The starting design is a 75-residue minibinder that sits along exposed strands of a bacterial YkgJ family cysteine cluster protein. Its own short strands pair with the target's backbone, while its first helix leans against a neighbouring turn. All structures and outcomes here are predictions from a structural model, plausible but untested by experiment.

Target: MQSFKDYQKLITEVDQLCYEIRQSYGKYIACKKGCAGNCCQRHINVFPVEAIAFGLALRTFPQELADRIRHMACVATSFGPCPLLEDGACLMYESRAIICRTHGYPILNEYRGQRTVGFCHKNFKNVPSISEDRLIELAPLNKRLAAINQRFTKEFDGWRPMADRFTIGEALMLDIPFH

Starting design: MSERLARIENRLDRLIVLTLNIIAAASGIGVATYDPDDPDAKKGKKLDYEVPTLASLIARFERVLDKFIEEVRAL

Modelled complex:
């Protein structure tokens, strides 16, 4: 499916952008596997295309680990930490959704004509300013992801997602109706 | 009159965003902004996004609020 390939390309581009930001700020970026930052302590929702990507990735895991992940997803609550968080690290780190990859990085948002940059408090400690050239622009990113998802739901014949968004736990429990 | 109302609306938008930024900063979320009243910003100079202290955000909120109240009272 071309829409899923477009999602995979977006992941690659986001990872490259985050890499460039890390190269620019070095030790001032704490984001890594095992960080256990705010994004892992919060209830996070993903698009249907992202939920399917989690389900497909889980199929590649050893059966014992996949069964443990599904158990944690089954008992997860919408108010608790992400079910993939184990001992301060994400069990599916390489398969993270866009929000998981970007949450700690400097995200430019515009609201009521005002531009604000948000990032994880563990990043940029004792840094007085962040360069305009090293931001992730929220609006174009979200627009592109939403467009990819919209095409995905049209191209994924015979599947209609039960919701417009899923928690990570819900995504891991999805029944994927194709081979 | 319409110019005064536009200034009041702009100040209200700024207060709303400052409130959100104060809540974010107080909640352990990193925030970087610029102050549109900064002389460098008003002169069109390029500014990086500054990482303010919580106290500086609150002080900026109070200044914008004072000006907002003055504009409303002048109606």
């Amino acid at each position: 499916m071309q829409s899923f390939k477009d999602y995979q390309k977006l992941i690659t581009e986001v990872d490259q952008l985050c890499y460039e930001i890390r190269q620019s700020y070095g030790k001032y970026i704490a984001c890594k596997k095992g960080c256990a930052g705010n994004c892992c302590q919060r209830h996070i929702n993903v698009f249907p295309v992202e939920a399917i990507a989690f389900g497909l990735a889980l199929r590649t895991f050893p059966q014992e680990l996949a069964d443990r992940i599904r158990h944690m997803a089954c008992v997860a609550t919408s108010f608790g930490p992400c079910p993939l968080l184990e001992d301060g690290a994400c069990l599916m780190y390489e398969s993270r959704a866009i929000i998981c990859r970007t949450h700690g990085y400097p995200i430019l948002n515009e609201y009521r004509g005002q531009r604000t940059v948000g990032f994880c408090h563990k990043n940029f400690k004792n840094v007085p300013s962040i360069s305009e050239d090293r931001l992730i622009e929220l609006a174009p990113l979200n627009k592109r992801l939403a467009a990819i998802n919209q095409r995905f739901t049209k191209e994924f014949d015979g599947w209609r997602p039960m919701a417009d968004r899923f928690t990570i736990g819900e995504a891991l429990m999805l029944d994927i109706p194709f081979h | 009159m319409s110019e005064r109302l536009a200034r009041i609306e702009n100040r209200l938008d700024r207060l709303i965003v400052l409130t959100l930024n104060i809540i974010a900063a107080a909640s352990g979320i990193g925030v970087a902004t610029y102050d549109p009243d900064d002389p460098d910003a008003k002169k069109g100079k390029k500014l990086d996004y500054e990482v303010p202290t919580l106290a500086s955000l609150i002080a900026r909120f109070e200044r914008v609020l004072d000006k907002f109240i003055e504009e409303v009272r002048a109606l």

On the binder's helix, D13 forms a salt bridge with the target's R112, I16 rests against that same arginine, and V17 and L20 cover the target's Y111. Binder residues G30, A32, Y49 and V51 make backbone hydrogen bonds to the target's F119, V117, I130 and P128, respectively. Y49 also lays its ring across a largely hydrophobic patch, and the binder's K46 pairs with the target's D133. This design is the first parent sequence, meaning the best so far, on which each variant is built and against which it is judged.

## Variant 1: E50P and V51I

With E50P and V51I, the modelled interface improves. Isoleucine keeps valine's contacts with the target's F119, P128 and I130, and its extra carbon reaches V127. Proline, like the glutamate before it, only grazes the target. Elsewhere, binder T33 and L47 gain hydrogen bonds to the target's backbone. Fuller hydrophobic packing is a plausible cause, though proline could also help by stiffening the chain. Both edits enter the parent sequence.

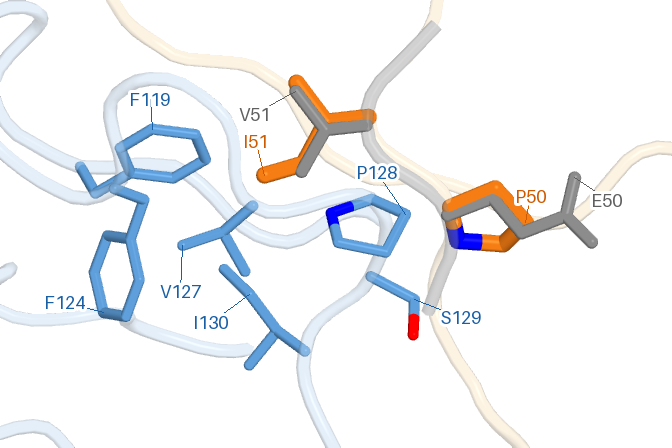
V51I and E50P beside target F119, V127, P128 and I130, with old side chains in gray, new ones in orange and target residues in blue. Dashes in these pictures mark polar contacts in a single prediction; a bond that most other predictions lack is treated as absent in the text.

## Variant 2: L5E and L47H

L5E and L47H leave the modelled interface essentially unchanged. Binder position 5 has no lasting contact with the target as either residue. Histidine 47 only brushes the target's E132, giving up leucine's backbone hydrogen bonds at little apparent cost. The parent sequence stays as it is.

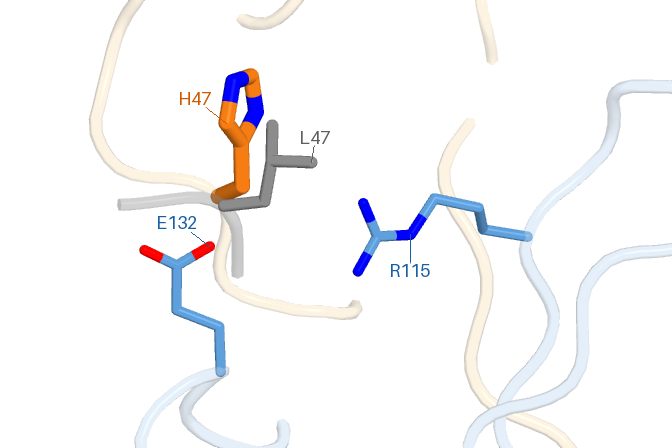
L47H near target R115 and E132.

## Variant 3: L20A, I29N, L47H and Y49D

The modelled interface deteriorates sharply under L20A, I29N, L47H and Y49D. The binder can no longer be placed reliably, so only the old contacts offer clues. L20 covered the target's Y111, and Y49 lay against its L108, V117 and L135. Alanine and aspartate offer much less nonpolar surface, which probably matters more than the changes at the peripheral I29 and L47.

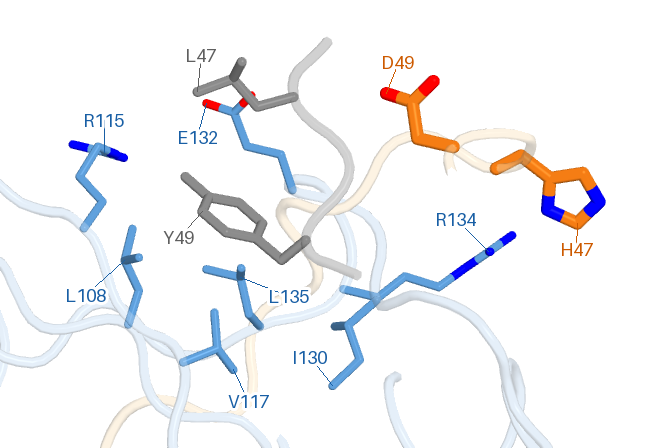
Y49D and L47H, overlaid on the parent's pose, near target L108, V117, E132 and L135.

## Variant 4: D13E, V17T and G28L

Combining D13E, V17T and G28L makes the modelled interface deteriorate severely. Glutamate keeps the salt bridge to the target's R112, and threonine still meets Y111 and Q114, though it brings a hydroxyl to a formerly nonpolar contact. Leucine 28 touches the target's N38 and H121 but loses glycine's backbone hydrogen bond to N38. Glycine can adopt backbone angles that leucine cannot, so loop strain is one possible cause.

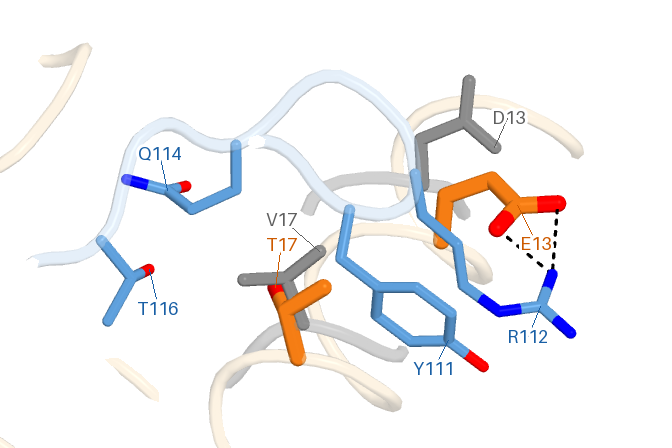
V17T and D13E with target Y111, R112 and Q114.

## Variant 5: D13A, G30A and L47K

D13A, G30A and L47K bring a large deterioration of the modelled interface. Alanine 13 cannot form the salt bridge to the target's R112, and the helix also loses the contacts of I16 with R112 and L20 with Y111. The new methyl at binder position 30 meets the target's F119 and H121, and lysine 47 lies against E132. These additions seem a poor trade for a loosened helix.

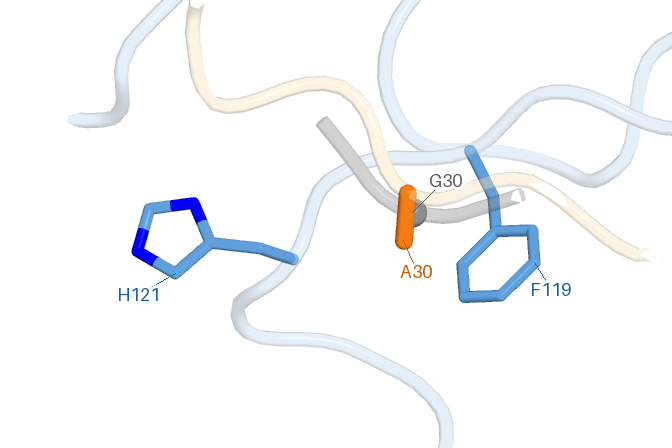
G30A next to target F119 and H121.

## Variant 6: I16Q, A32L and Y49Q

After I16Q, A32L and Y49Q, the modelled interface deteriorates drastically, and no dependable binding position emerges. Glutamine replaces both the isoleucine that rested on the target's R112 and the tyrosine that covered its hydrophobic patch. Leucine adds bulk where the binder's A32 sat against the target's V117. Lost nonpolar contact and crowding are both reasonable suspects.

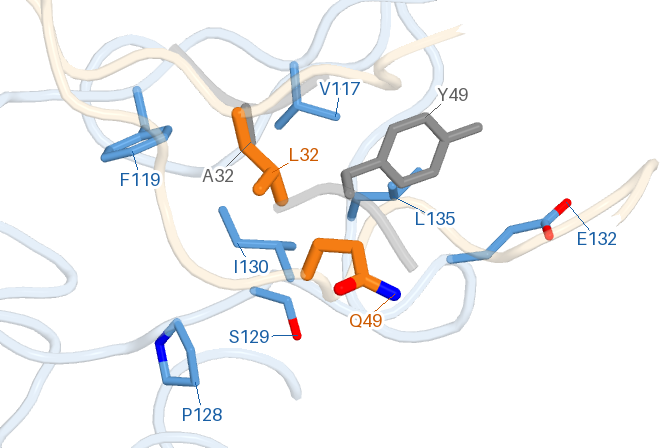
Y49Q and A32L, superimposed on the parent's pose, with target V117, I130 and L135.

## Variant 7: N21Q, G30M, K46Y and L47Y

This variant carries N21Q, G30M, K46Y and L47Y, and its modelled interface deteriorates markedly. Glutamine gains a hydrogen bond to the target's T116, and tyrosine 47 keeps a backbone bond to E132. Tyrosine 46, however, forfeits lysine's salt bridge to the target's D133. Methionine 30 touches the target's F119 and H121 while the binder's A32 loses its packing against V117. G30A came with the same pattern, suggesting that a side chain here disturbs the fit of the strand.

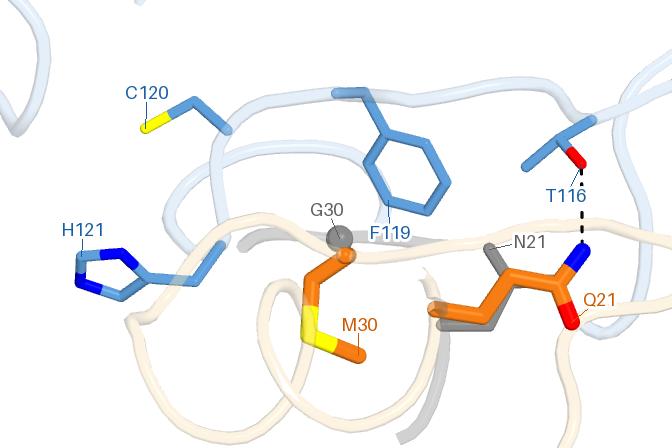
G30M and N21Q with target T116, F119 and H121.

## Variant 8: R14Q, L47H and A59E

The modelled interface improves with R14Q, L47H and A59E. Glutamine 14 skims the target's Q114 as arginine did, histidine now preserves the backbone bonds to E132, and position 59 stays clear of the target. Binder T33 and I51 pick up contacts with the target's T116 and S129, while A32 loses its packing against V117. These small shifts do not clearly explain the gain. All three edits are carried forward.

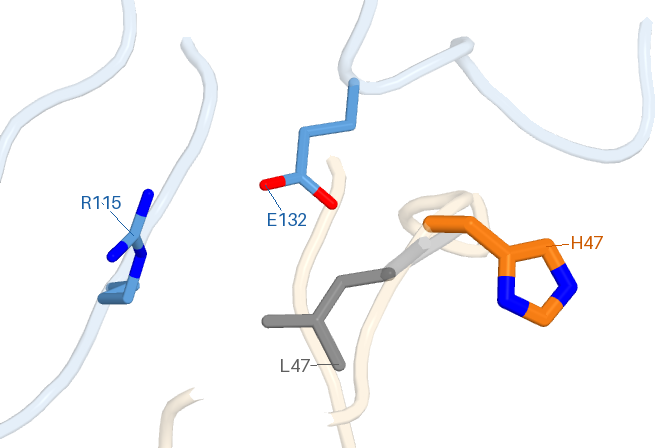
L47H alongside target R115 and E132.

## Variant 9: T33A, Y34I, K45E and S56D

T33A, Y34I, K45E and S56D together improve the modelled interface. Alanine gives up threonine's hydrogen bond to the backbone of the target's R115 and its contact with T116. In exchange, binder A32 settles back against the target's V117, and N21 gains a hydrogen bond to T116. Glutamate 45 only skirts the target's E132, and positions 34 and 56 make no persistent contact. A smaller residue at 33 may let its neighbours seat better, but no edit is isolated. All four join the parent sequence.

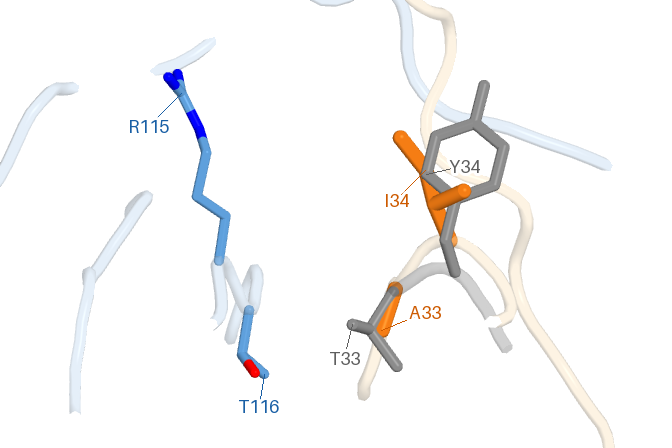
T33A and Y34I near target R115 and T116.

## Variant 10: Q14S, G28Y and V31Y

With Q14S, G28Y and V31Y, the modelled interface deteriorates substantially. Serine hydrogen-bonds to the target's Q114, tyrosine 28 leans on H121, and tyrosine 31 is as marginal a contact as valine was. The binder's N21 loses its bond to the target's T116. The contacts explain little of so large a decline, although it echoes the earlier replacement of G28.

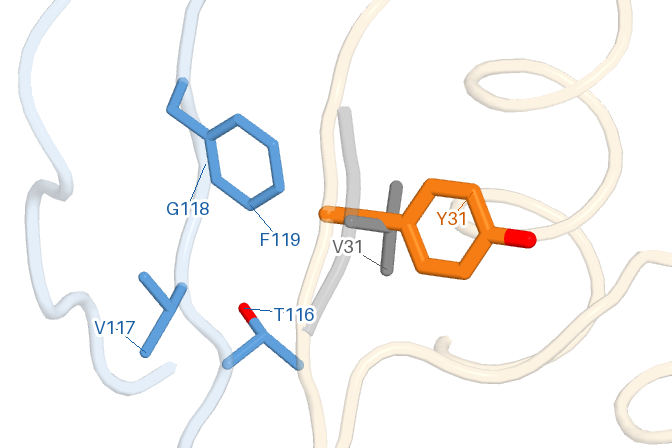
V31Y beside target V117, G118 and F119.

## Variant 11: V17R, A32W and Y49W

A steep deterioration of the modelled interface follows V17R, A32W and Y49W. Arginine bonds to the target's Q114 but abandons valine's contact with Y111, and binder D13 and I16 both let go of the target's R112. The backbone bond to V117 shifts from binder position 32 to 33. Tryptophan 49 spreads over more target residues but loses tyrosine's hydrogen bond to R115. The added bulk appears to push both strand and helix out of place.

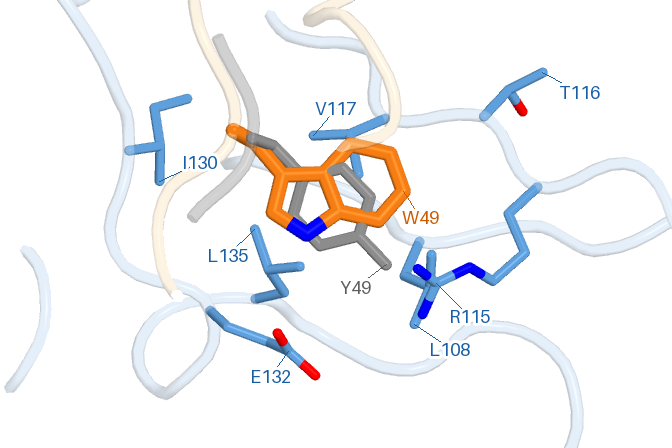
Y49W among target L108, R115, V117 and L135.

## Variant 12: N21H, A33D and P50W

N21H, A33D and P50W cause the modelled interface to deteriorate heavily. Histidine touches the target's T116 without asparagine's hydrogen bond, aspartate also meets T116, and tryptophan lies over P128 and S129. Meanwhile, binder V17 slips off the target's Y111 and A32 off V117. New contacts at the rim seem to displace more useful hydrophobic ones.

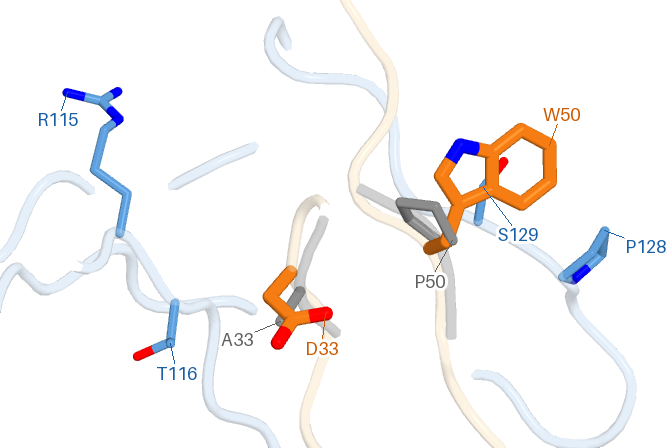
P50W and A33D with target T116, P128 and S129.

## Variant 13: I29V, A32E, K46R and Y49W

Here the edits are I29V, A32E, K46R and Y49W, and the modelled interface deteriorates greatly. Valine stays peripheral, and arginine preserves the salt bridge to the target's D133. Glutamate keeps the backbone pairing but sets a charge against the target's nonpolar V117. Tryptophan again loses the bond to R115, and this time leaves E132 and L135 too. Either of these last two edits could account for the decline.

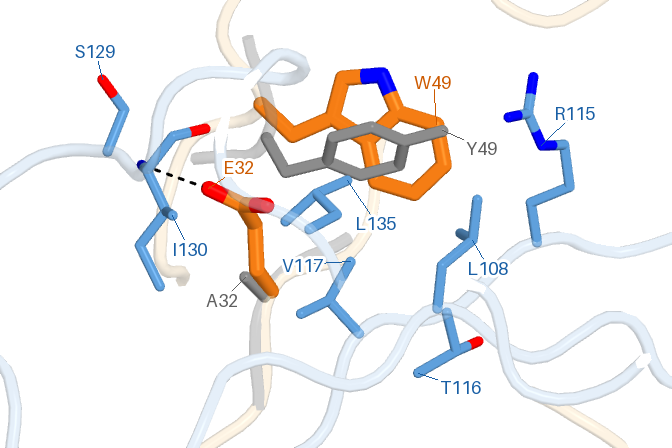
Y49W and A32E near target L108, R115, V117 and L135.

## Variant 14: N21T and Y49E

The modelled interface deteriorates with N21T and Y49E. Threonine loses the hydrogen bond to the target's T116. Glutamate forms a salt bridge with the target's R115 and keeps hold of V117 and the I130 backbone, but leaves L108, E132 and L135. The new charge pair may soften the loss, yet it apparently cannot replace the ring's broad coverage.

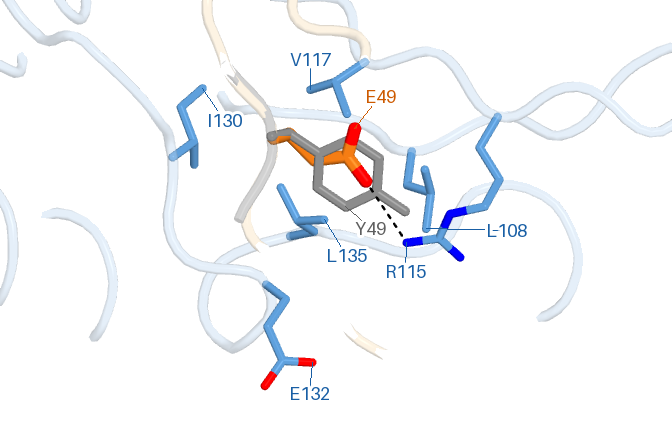
Y49E with target L108, R115, V117 and L135.

## Variant 15: D13E, Y49R and I51L

Under D13E, Y49R and I51L, the modelled interface deteriorates dramatically, leaving the binder's placement uncertain. Arginine would put a positive charge near the target's R115, where tyrosine made a hydrogen bond. Leucine changes the shape of a side chain that nestled among the target's F119, F124, V127, P128 and I130, and glutamate lengthens the partner of R112. Any of these could contribute.

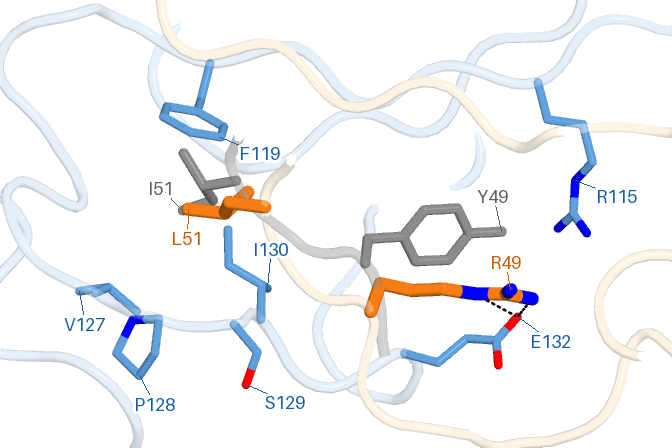
Y49R and I51L, laid over the parent's pose, with target R115, F119, V127 and I130.

## Variant 16: D13E and A33N

D13E and A33N make the modelled interface deteriorate. Glutamate retains the salt bridge to the target's R112, and asparagine only brushes R115 and T116, so the contacts give no clear reason. Every variant containing D13E falls behind, hinting that the shorter aspartate fits better, though the edit never appears alone.

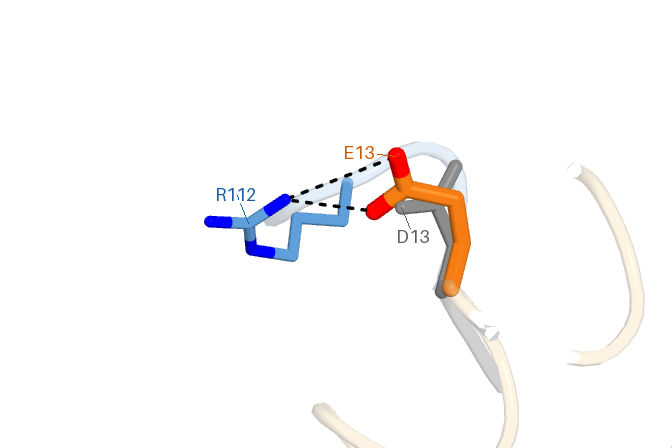
D13E facing target R112.

## What this target wants

The best design is variant 9, which carries R14Q, T33A, Y34I, K45E, L47H, E50P, V51I, S56D and A59E. Its modelled interface is greatly improved over the start and is predicted with confidence.

Final design: MSERLARIENRLDQLIVLTLNIIAAASGIGVAAIDPDDPDAKKGEKHDYPIPTLADLIERFERVLDKFIEEVRAL

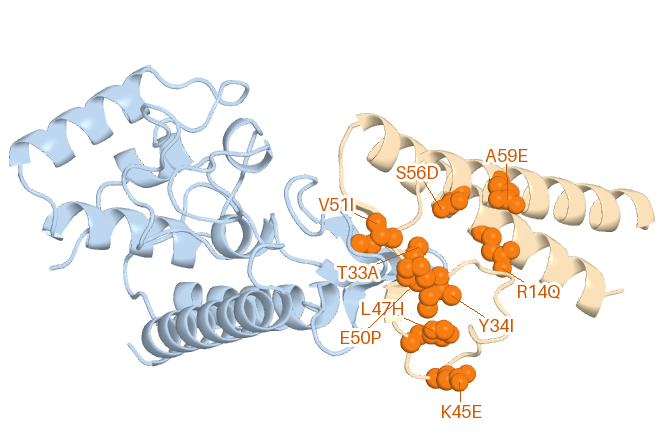
The final complex, with the target in pale blue, the binder in pale orange and side chains that differ from the start as orange spheres.

The predictions favor a binder that pairs its backbone with the target's V117, F119, P128 and I130 and covers the hydrophobic surface around them. Tyrosine suits binder position 49, spanning the target's L108, V117 and L135 while hydrogen-bonding to R115. Isoleucine suits position 51, filling the patch around the target's F119 and V127. Along the first strand and its flanking loops, the model prefers small residues: glycine at 28 and 30, and alanine at 32 and 33.

On the helix, the favored pattern is aspartate at 13 for the target's R112, aliphatic side chains at 16, 17 and 20 for R112 and Y111, and asparagine at 21 for T116. Lysine at binder position 46 complements the target's D133, while position 47 works mainly through its backbone and accepts leucine or histidine.

Because the edits came in groups, these preferences remain inferences. The predictions argue against replacing the binder's Y49, crowding its strand with larger side chains, or trading hydrophobic coverage and salt bridges for extra contacts at the rim.